# Nanobody variants against a TusE/DsrC/DsvC family sulfur relay protein

Target, a TusE/DsrC/DsvC family sulfur relay protein: MTSIESTGQPALILCTEDGTEIEFDEEGYFMDETQWSEAVCRKLAAQCGLTEMQDQHWKVLYAYREFYAYNGRAPLNKHLKSATGMSVLEMERLFPGGLKNGARRLCGLPNPKTCQ

Starting nanobody (numbered sequentially along the chain): QVQLVESGGGVVQPGRSLRLSCAASGFTFGIIRIGWYRQAPGKQRELVASILNILAITNYADSVKGRFTISRDNSKNTMYLQMNSLKPEDTAVYYCATSNSLTTKDGNEDHWGQGTQVTVSS

In silico complex, binder last:
Amino acid sequence: MTSIESTGQPALILCTEDGTEIEFDEEGYFMDETQWSEAVCRKLAAQCGLTEMQDQHWKVLYAYREFYAYNGRAPLNKHLKSATGMSVLEMERLFPGGLKNGARRLCGLPNPKTCQ
Amino acid sequence: QVQLVESGGGVVQPGRSLRLSCAASGFTFGIIRIGWYRQAPGKQRELVASILNILAITNYADSVKGRFTISRDNSKNTMYLQMNSLKPEDTAVYYCATSNSLTTKDGNEDHWGQGTQVTVSS
Repeated sequence: MTSIESTGQPALILCTEDGTEIEFDEEGYFMDETQWSEAVCRKLAAQCGLTEMQDQHWKVLYAYREFYAYNGRAPLNKHLKSATGMSVLEMERLFPGGLKNGARRLCGLPNPKTCQ
Repeated sequence: QVQLVESGGGVVQPGRSLRLSCAASGFTFGIIRIGWYRQAPGKQRELVASILNILAITNYADSVKGRFTISRDNSKNTMYLQMNSLKPEDTAVYYCATSNSLTTKDGNEDHWGQGTQVTVSS
């Protein structure tokens, strides 16, 4: 979840331990998807209260990334359900902010409004 | 660090089979796609087969469809390429490669093995 209003918001920057600066747009999505990593993902998750990432978390996040890599668009909940074997409710409970406002940002996919 | 080790290459007669293995280490869920590539002397490296890690959707080069099968072992970090009805044109160094990129460009994988030689000759 972004800490900045969606319109007119300035970019947010996250510094990694190696000094790399990672830029996010006004809505909290990666500006450069190649900067996504599991380490960066863990830092973002901790900021929203998810301090320990388990295998189930990673399975959901990588289902997002694989679907996007293959189809060029984000998966619907039914695609995630099929890929992970979890119900939508189970996946919603895994992430603070659920799927839409939690996992969708953590998985490192582009902002949906940029038509990626 | 992700490490990929290919094995199973060798010299075989046309019409025979080989099974290549790619053992991966250094990750649990750090990959999107696993591919087999090959490069014959004097030629560009080409995609042979790929598989998505979770979705398990496969893709094959036209030249190998119906003859080669990519698969993975759910309990191991090992991927396989079953190569049936081998032809002299299949002679190449075969590489296992993985990608965590959201791009769909073949050949730009993040991690590559050292390769294993497959030679098909009579």

All structures and outcomes below were computed, and none was measured in an experiment.

## Candidate 1

Lysine in place of nanobody Leu102, with isoleucine in place of Thr104, was strongly disfavored by the calculation relative to the starting design. Leu102 had rested against target Glu33, Arg65, Tyr68 and Leu109, whereas Thr104 had no stable partner. The variant could not be placed reliably. A positive charge near target Arg65 may have contributed, although the swaps were not separated.

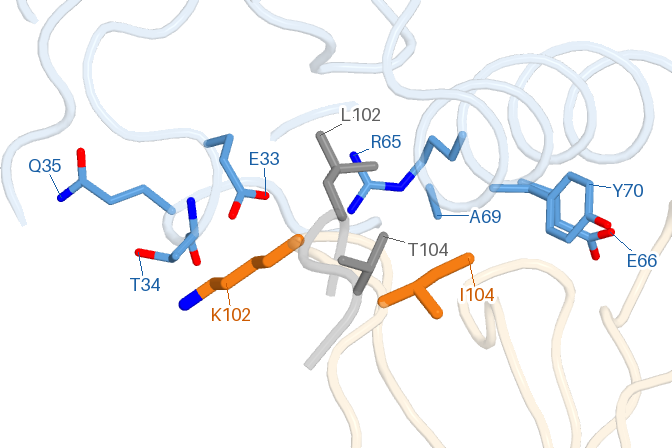
Lysine in place of Leu102 and isoleucine in place of Thr104, overlaid on the earlier pose near target Glu33, Arg65 and Glu66, with old side chains gray, new ones orange and target residues blue. Here and below, any dashes link polar atoms that lie close in one sampled model; the discussion ignores those that don't recur across predictions.

## Candidate 2

Glycine in place of Phe29, aspartate in place of Ile32 and asparagine in place of Leu52 greatly underperformed in silico. The original side chains had met target Asp55, Trp58 and Tyr62 (Phe29), Arg65 and Glu66 (Ile32), and Tyr70 (Leu52). No dependable complex emerged, plausibly because the swaps removed nonpolar surface and brought an acid toward target Glu66.

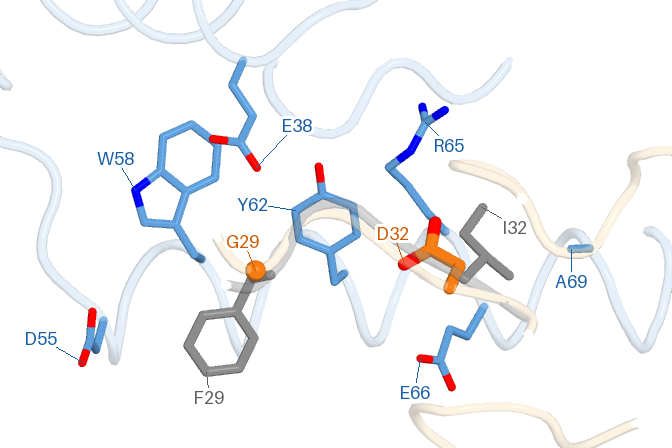
Glycine in place of Phe29 and aspartate in place of Ile32, overlaid on the earlier pose near target Trp58, Tyr62, Arg65 and Glu66.

## Candidate 3

Glutamate in place of both Ile54 and Ile57, with phenylalanine in place of Leu102, was expected to reduce affinity sharply. Ile54 had lain among target Lys59, Tyr62, Glu66 and Ala83, and Ile57 against target Tyr70. The binding mode became uncertain. Added acids near target Glu66 or a bulkier residue at nanobody position 102 could have been responsible.

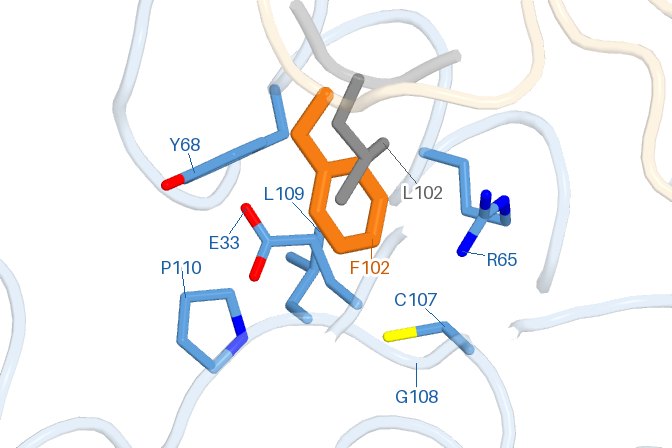
Phenylalanine in place of Leu102, beside target Glu33, Arg65, Tyr68 and Leu109.

## Candidate 4

Arginine in place of Thr103, with valine in place of Thr104, outperformed the starting design in silico. Thr103 had only grazed target Glu33, but the longer, positively charged arginine formed a salt bridge with it. Nanobody Phe29 also gained contact with target Lys59. Position 104 remained without a stable partner, making the salt bridge the likelier, though unproven, explanation. Both swaps were carried into the new incumbent.

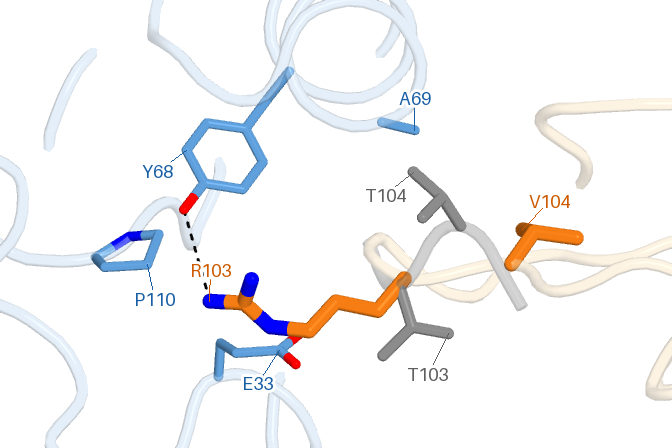
Arginine in place of Thr103 and valine in place of Thr104, with target Glu33 and Tyr68.

## Candidate 5

Histidine in place of Leu102 was far inferior to the incumbent by the score. Leucine's packing with target Glu33, Arg65, Tyr68 and Leu109 gave way to an unresolved interface. This single swap suggested that the site suited an aliphatic group better than a polar ring. Even charged residues such as arginine offer nonpolar stems for a leucine to lie against.

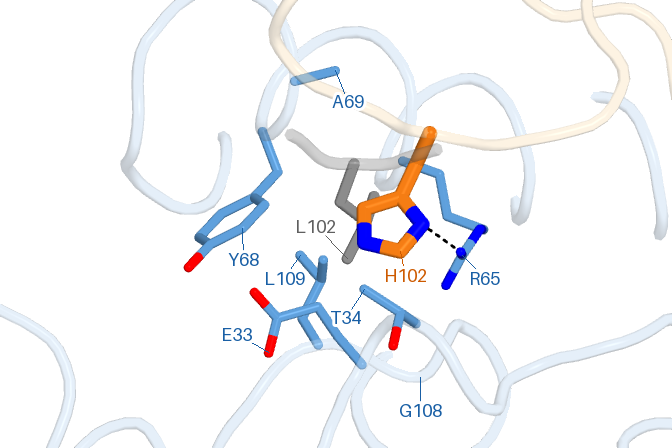
Histidine in place of Leu102, among target Glu33, Arg65, Tyr68 and Leu109.

## Candidate 6

Methionine in place of Ile32 was expected to enhance affinity and was retained. It preserved the contacts with target Arg65 and Glu66 and also reached Tyr62, while nanobody Ile54 gained target Ala63. The longer, unbranched side chain probably followed the surface of the target helix more closely.

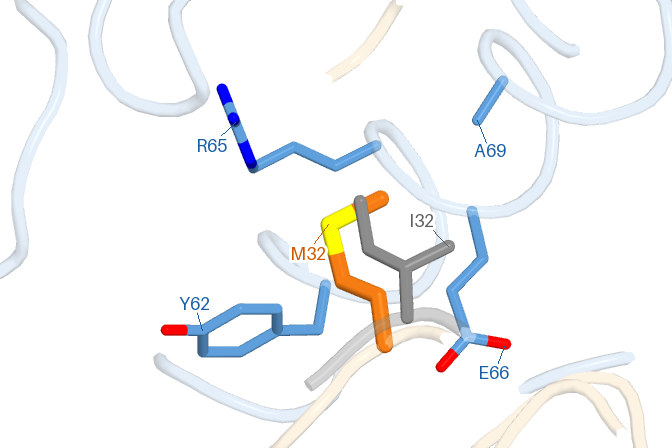
Methionine in place of Ile32, beside target Tyr62, Arg65 and Glu66.

## Candidate 7

With asparagine in place of Leu52, arginine in place of Ile54 and phenylalanine in place of Arg103, the candidate was heavily disfavored by the calculation. In the incumbent, Leu52 touched target Tyr70, Ile54 lay along the helix bearing target Tyr62 and Glu66, and Arg103 paired with target Glu33 and hydrogen-bonded to Tyr68. No trustworthy pose remained, and the effects of altered packing and a lost charge pair could not be distinguished.

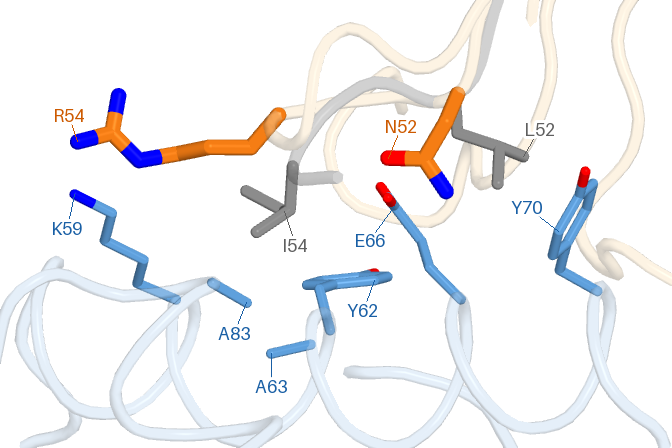
Arginine in place of Ile54 and asparagine in place of Leu52, overlaid on the earlier pose near target Lys59, Tyr62, Glu66 and Tyr70.

## Candidate 8

Asparagine in place of Met32 underperformed in silico. The shorter, polar side chain still met target Arg65 and Glu66 but no longer reached Tyr62. Contact gained between nanobody Phe29 and target Asp55 did not compensate. As with isoleucine, falling short of the tyrosine appeared to carry a cost.

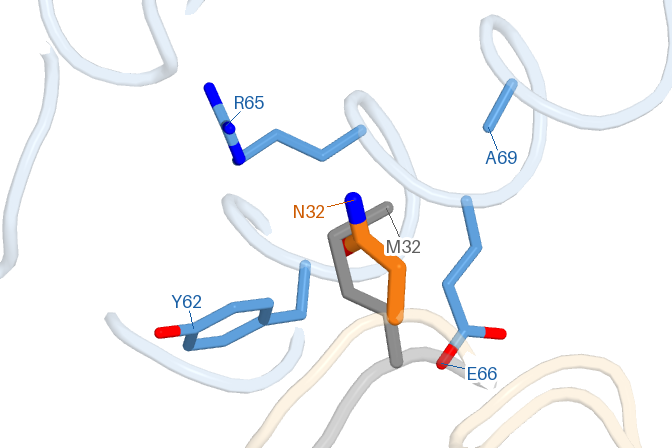
Asparagine in place of Met32, beside target Tyr62, Arg65 and Glu66.

## Candidate 9

Isoleucine in place of Leu52 and lysine in place of Leu55 gave a markedly inferior candidate by the score. Leu52 had touched target Tyr70, while Leu55 had nestled against target Glu66, Phe67 and Ala83, with a backbone hydrogen bond to Glu66. The variant had no well-defined placement. Either charge at a largely nonpolar contact or altered branching at position 52 may have mattered.

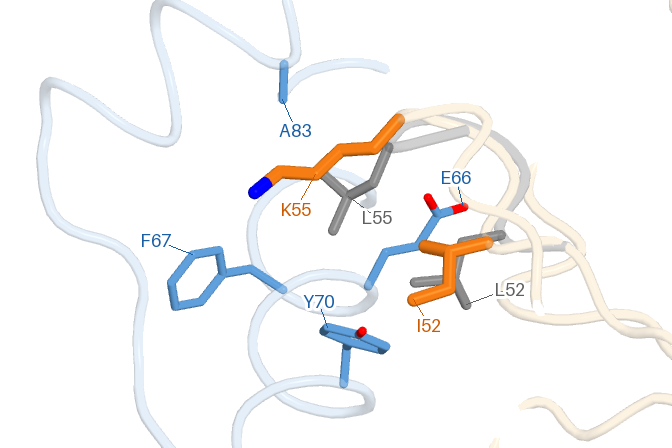
Lysine in place of Leu55 and isoleucine in place of Leu52, with target Glu66, Phe67, Tyr70 and Ala83.

## Candidate 10

Aspartate in place of Leu52, together with tryptophan in place of Leu102, was expected to reduce affinity greatly. Both leucines had supplied packing, and no credible complex was obtained without them. An acid beside target Tyr70 and an oversized ring near target Arg65 and Tyr68 were both plausible liabilities.

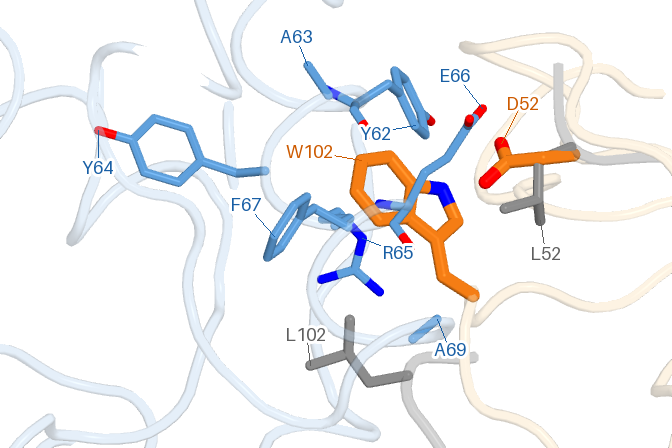
Tryptophan in place of Leu102 and aspartate in place of Leu52, overlaid on the earlier pose near target Tyr62, Arg65, Glu66 and Ala69.

## Candidate 11

Alanine in place of Phe29, methionine in place of Ile34 and tyrosine in place of Leu52 were together favored by the calculation, and all entered the incumbent. Position 29 exchanged target Trp58 and Tyr62 for Glu38, and nanobody Gly30 gained a backbone hydrogen bond to target Tyr62. The broader Tyr52 spanned target Glu66 as well as Tyr70, although nanobody Leu55 lost target Ala83. Position 34 made no persistent target contact before or after. The gain could not be assigned to any one swap.

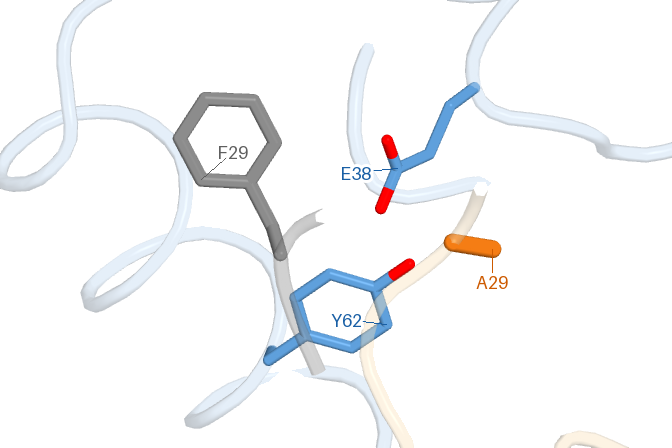
Alanine in place of Phe29 near target Glu38 and Tyr62, with the previous nanobody overlaid on the new pose.

## Candidate 12

Arginine in place of Met32 and tyrosine in place of Leu55 underperformed by a wide margin in silico. Met32 had covered target Tyr62, Arg65 and Glu66, and Leu55 had adjoined target Glu66 and Phe67. With no reliable new pose, repulsion from target Arg65 and crowding near Phe67 remained only possible explanations.

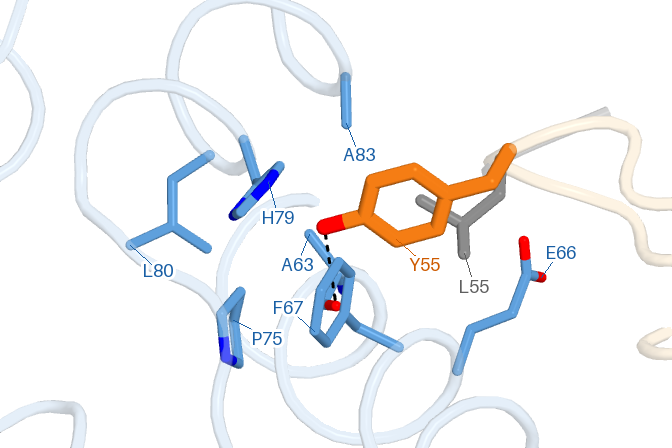
Tyrosine in place of Leu55, near target Glu66, Phe67, His79 and Ala83.

## Candidate 13

Histidine in place of Tyr52 was strongly disfavored by the calculation. Tyrosine had lain across target Glu66 and Tyr70, whereas the variant could not be positioned with confidence. Because leucine had also supported a defined interface, the position seemed to need sufficient nonpolar surface, which the small, polar ring did not supply.

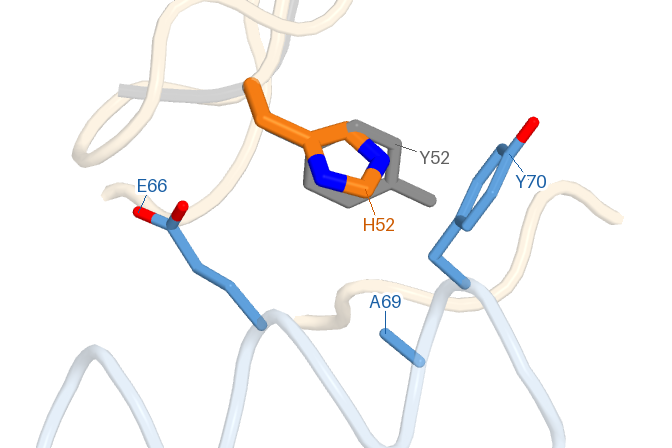
Histidine in place of Tyr52, overlaid on the earlier pose near target Glu66, Ala69 and Tyr70.

## Candidate 14

Isoleucine in place of Met32, leucine in place of Tyr52 and asparagine in place of Arg103 proved far inferior by the score. Position 32 lost target Tyr62, and Asn103 kept neither the salt bridge to target Glu33 nor the hydrogen bond to Tyr68. Leu52 still touched target Glu66 and Tyr70. Elsewhere, nanobody Gly30 lost its bond to target Glu38, and Ile54 lost target Ala63 and Ala83, the latter passing to nanobody Leu55. Several losses probably accumulated.

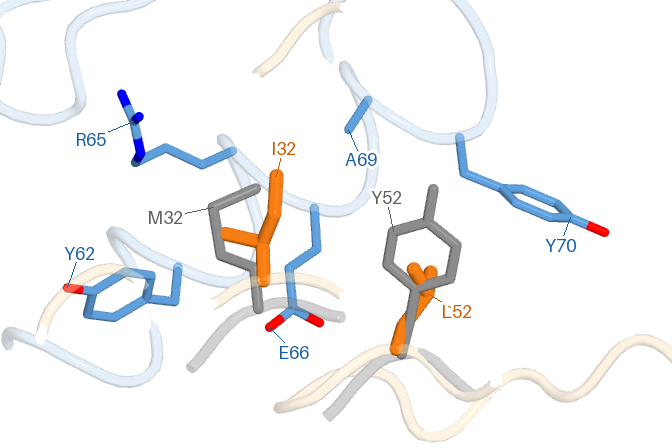
Isoleucine in place of Met32 and leucine in place of Tyr52, with target Tyr62, Arg65, Glu66 and Tyr70.

## Candidate 15

For phenylalanine in place of Ala29, serine in place of Gly30 and proline in place of Tyr52, a large reduction in affinity was expected. Neither Phe29 nor Pro52 engaged the target consistently. Ser30 merely brushed target Asp55, lacking glycine's backbone bonds to Glu38 and Tyr62. Nanobody Ile57 also lost target Tyr70, and Arg103 its hydrogen bond to target Tyr68. Such scattered losses suggested a shifted binding mode.

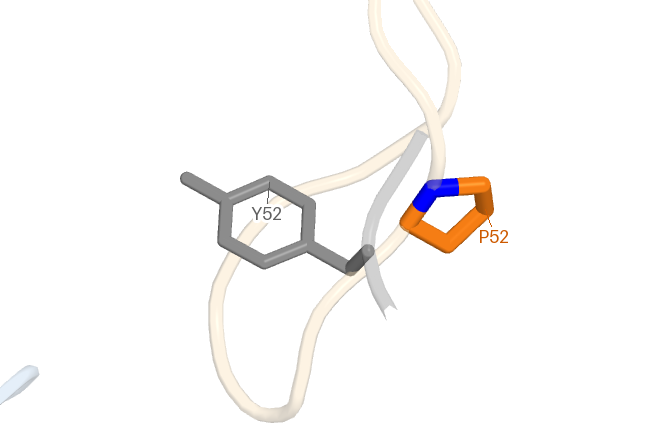
Proline in place of Tyr52, with the previous nanobody overlaid on the new pose and no target residue near enough to draw.

## Candidate 16

Tyrosine in place of Leu102 underperformed the incumbent in silico. It kept leucine's partners, added target Ala69 and Pro110, and hydrogen-bonded to the backbone of target Gly108. Nanobody Tyr52 and Arg103 gained packing with target Ala69 and Glu33, respectively, although Arg103 lost its hydrogen bond to target Tyr68. The contacts, mostly gains, did not readily explain the outcome.

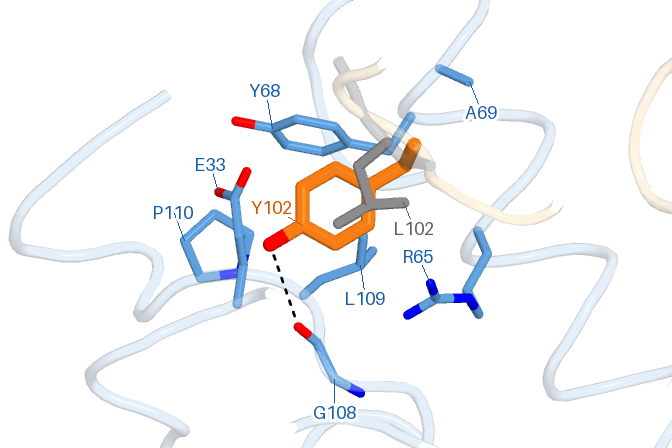
Tyrosine in place of Leu102, among target Glu33, Arg65, Tyr68, Gly108, Leu109 and Pro110.

## Candidate 17

Arginine in place of Leu55 was heavily disfavored by the calculation. Leucine had fitted against target Glu66 and Phe67, and the variant yielded no convincing arrangement. Consistent with the earlier lysine-containing candidate, a nearby target acid apparently did not make a long, positive side chain a substitute for compact nonpolar packing.

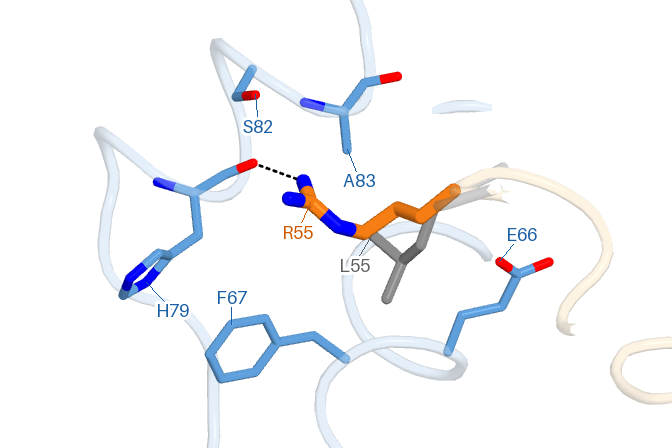
Arginine in place of Leu55, near target Glu66, Phe67, His79 and Ala83.

## Candidate 18

Arginine in place of Ala29, with isoleucine in place of Asn59, was inferior by the score. Arg29 formed a salt bridge with target Glu38 and touched Trp58 and Tyr62, but approached the like charge of target Arg42. Ile59 only skimmed target Tyr70. Nanobody Phe27 and Arg103 gained packing, yet Gly30 lost its backbone bonds to target Glu38 and Tyr62, and Met32 also lost that tyrosine. These costs may have outweighed the new charge pair.

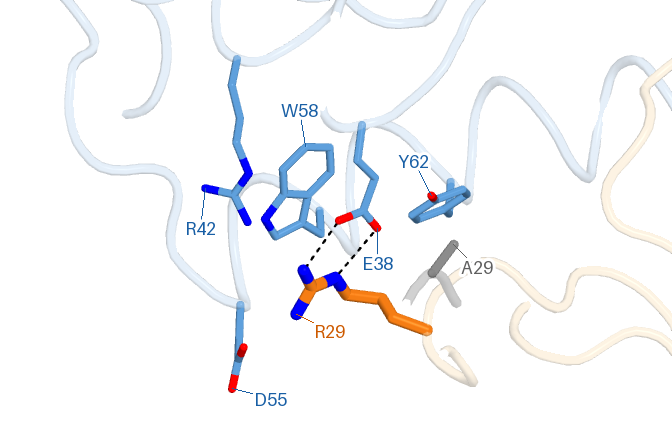
Arginine in place of Ala29 near target Glu38, Arg42, Trp58 and Tyr62, with the previous nanobody overlaid on the new pose.

## Candidate 19

Phenylalanine in place of Gly30, histidine in place of Asn53 and tyrosine in place of Asn59 were together about equivalent to the incumbent by the score and were not adopted. Phe30 kept the backbone bond to target Glu38 and traded the bond to Tyr62 for packing. His53 preserved a backbone bond to target Glu66, an interaction that need not depend on the side chain. Position 59 still lacked a stable partner.

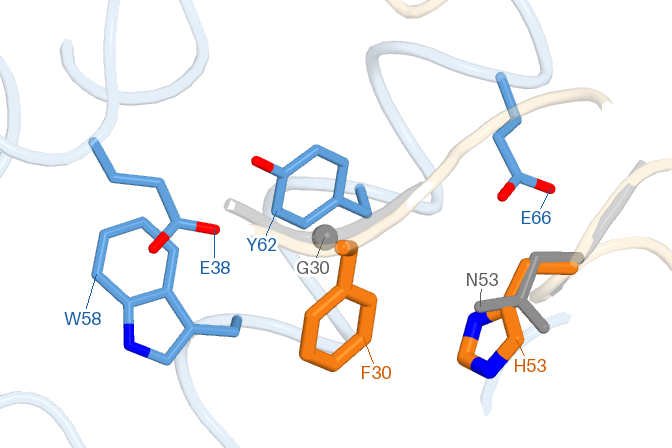
Phenylalanine in place of Gly30 and histidine in place of Asn53, with target Glu38, Trp58, Tyr62 and Glu66.

## Final design and predicted preferences

Candidate 11 was the best overall, far superior to the start by the score and with a confidently predicted interface. It carried Ala29, Met32, Met34, Tyr52, Arg103 and Val104 as its accumulated swaps.

Final nanobody: QVQLVESGGGVVQPGRSLRLSCAASGFTAGIMRMGWYRQAPGKQRELVASIYNILAITNYADSVKGRFTISRDNSKNTMYLQMNSLKPEDTAVYYCATSNSLRVKDGNEDHWGQGTQVTVSS

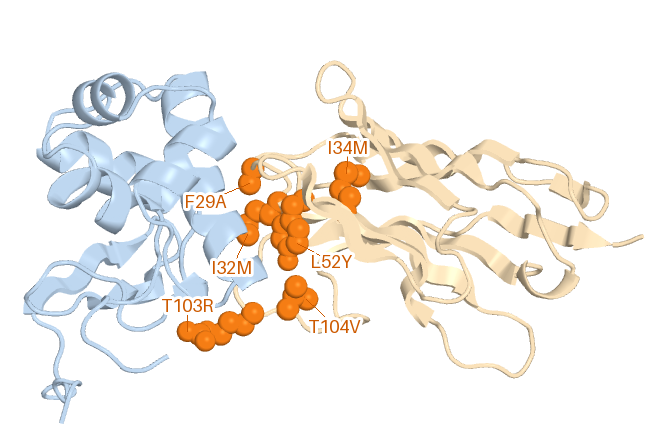
The final complex, with the target pale blue, the nanobody pale orange and side chains differing from the start as orange spheres.

The predictions favored mostly nonpolar coverage of the target's helical surface from Tyr62 to Tyr70. On the nanobody, this meant flexible methionine at 32, tyrosine at 52 (with leucine also accommodated), and leucine at 55 and 102. Isoleucines at 54 and 57 completed the patch, although they were varied only in combination with other swaps. Polar support came from Arg103 paired with target Glu33, and from backbone hydrogen bonds at nanobody positions 30, 53 to 55 and 100. A small residue at 29 accompanied the favored backbone contacts of Gly30.

Single swaps argued against histidine at 52 or 102, tyrosine at 102, arginine at 55, and shorter side chains at 32. More broadly, the calculations disfavored every candidate that put a charge into the nonpolar patch, even beside an oppositely charged target residue. Additional contacts did not by themselves ensure higher predicted affinity.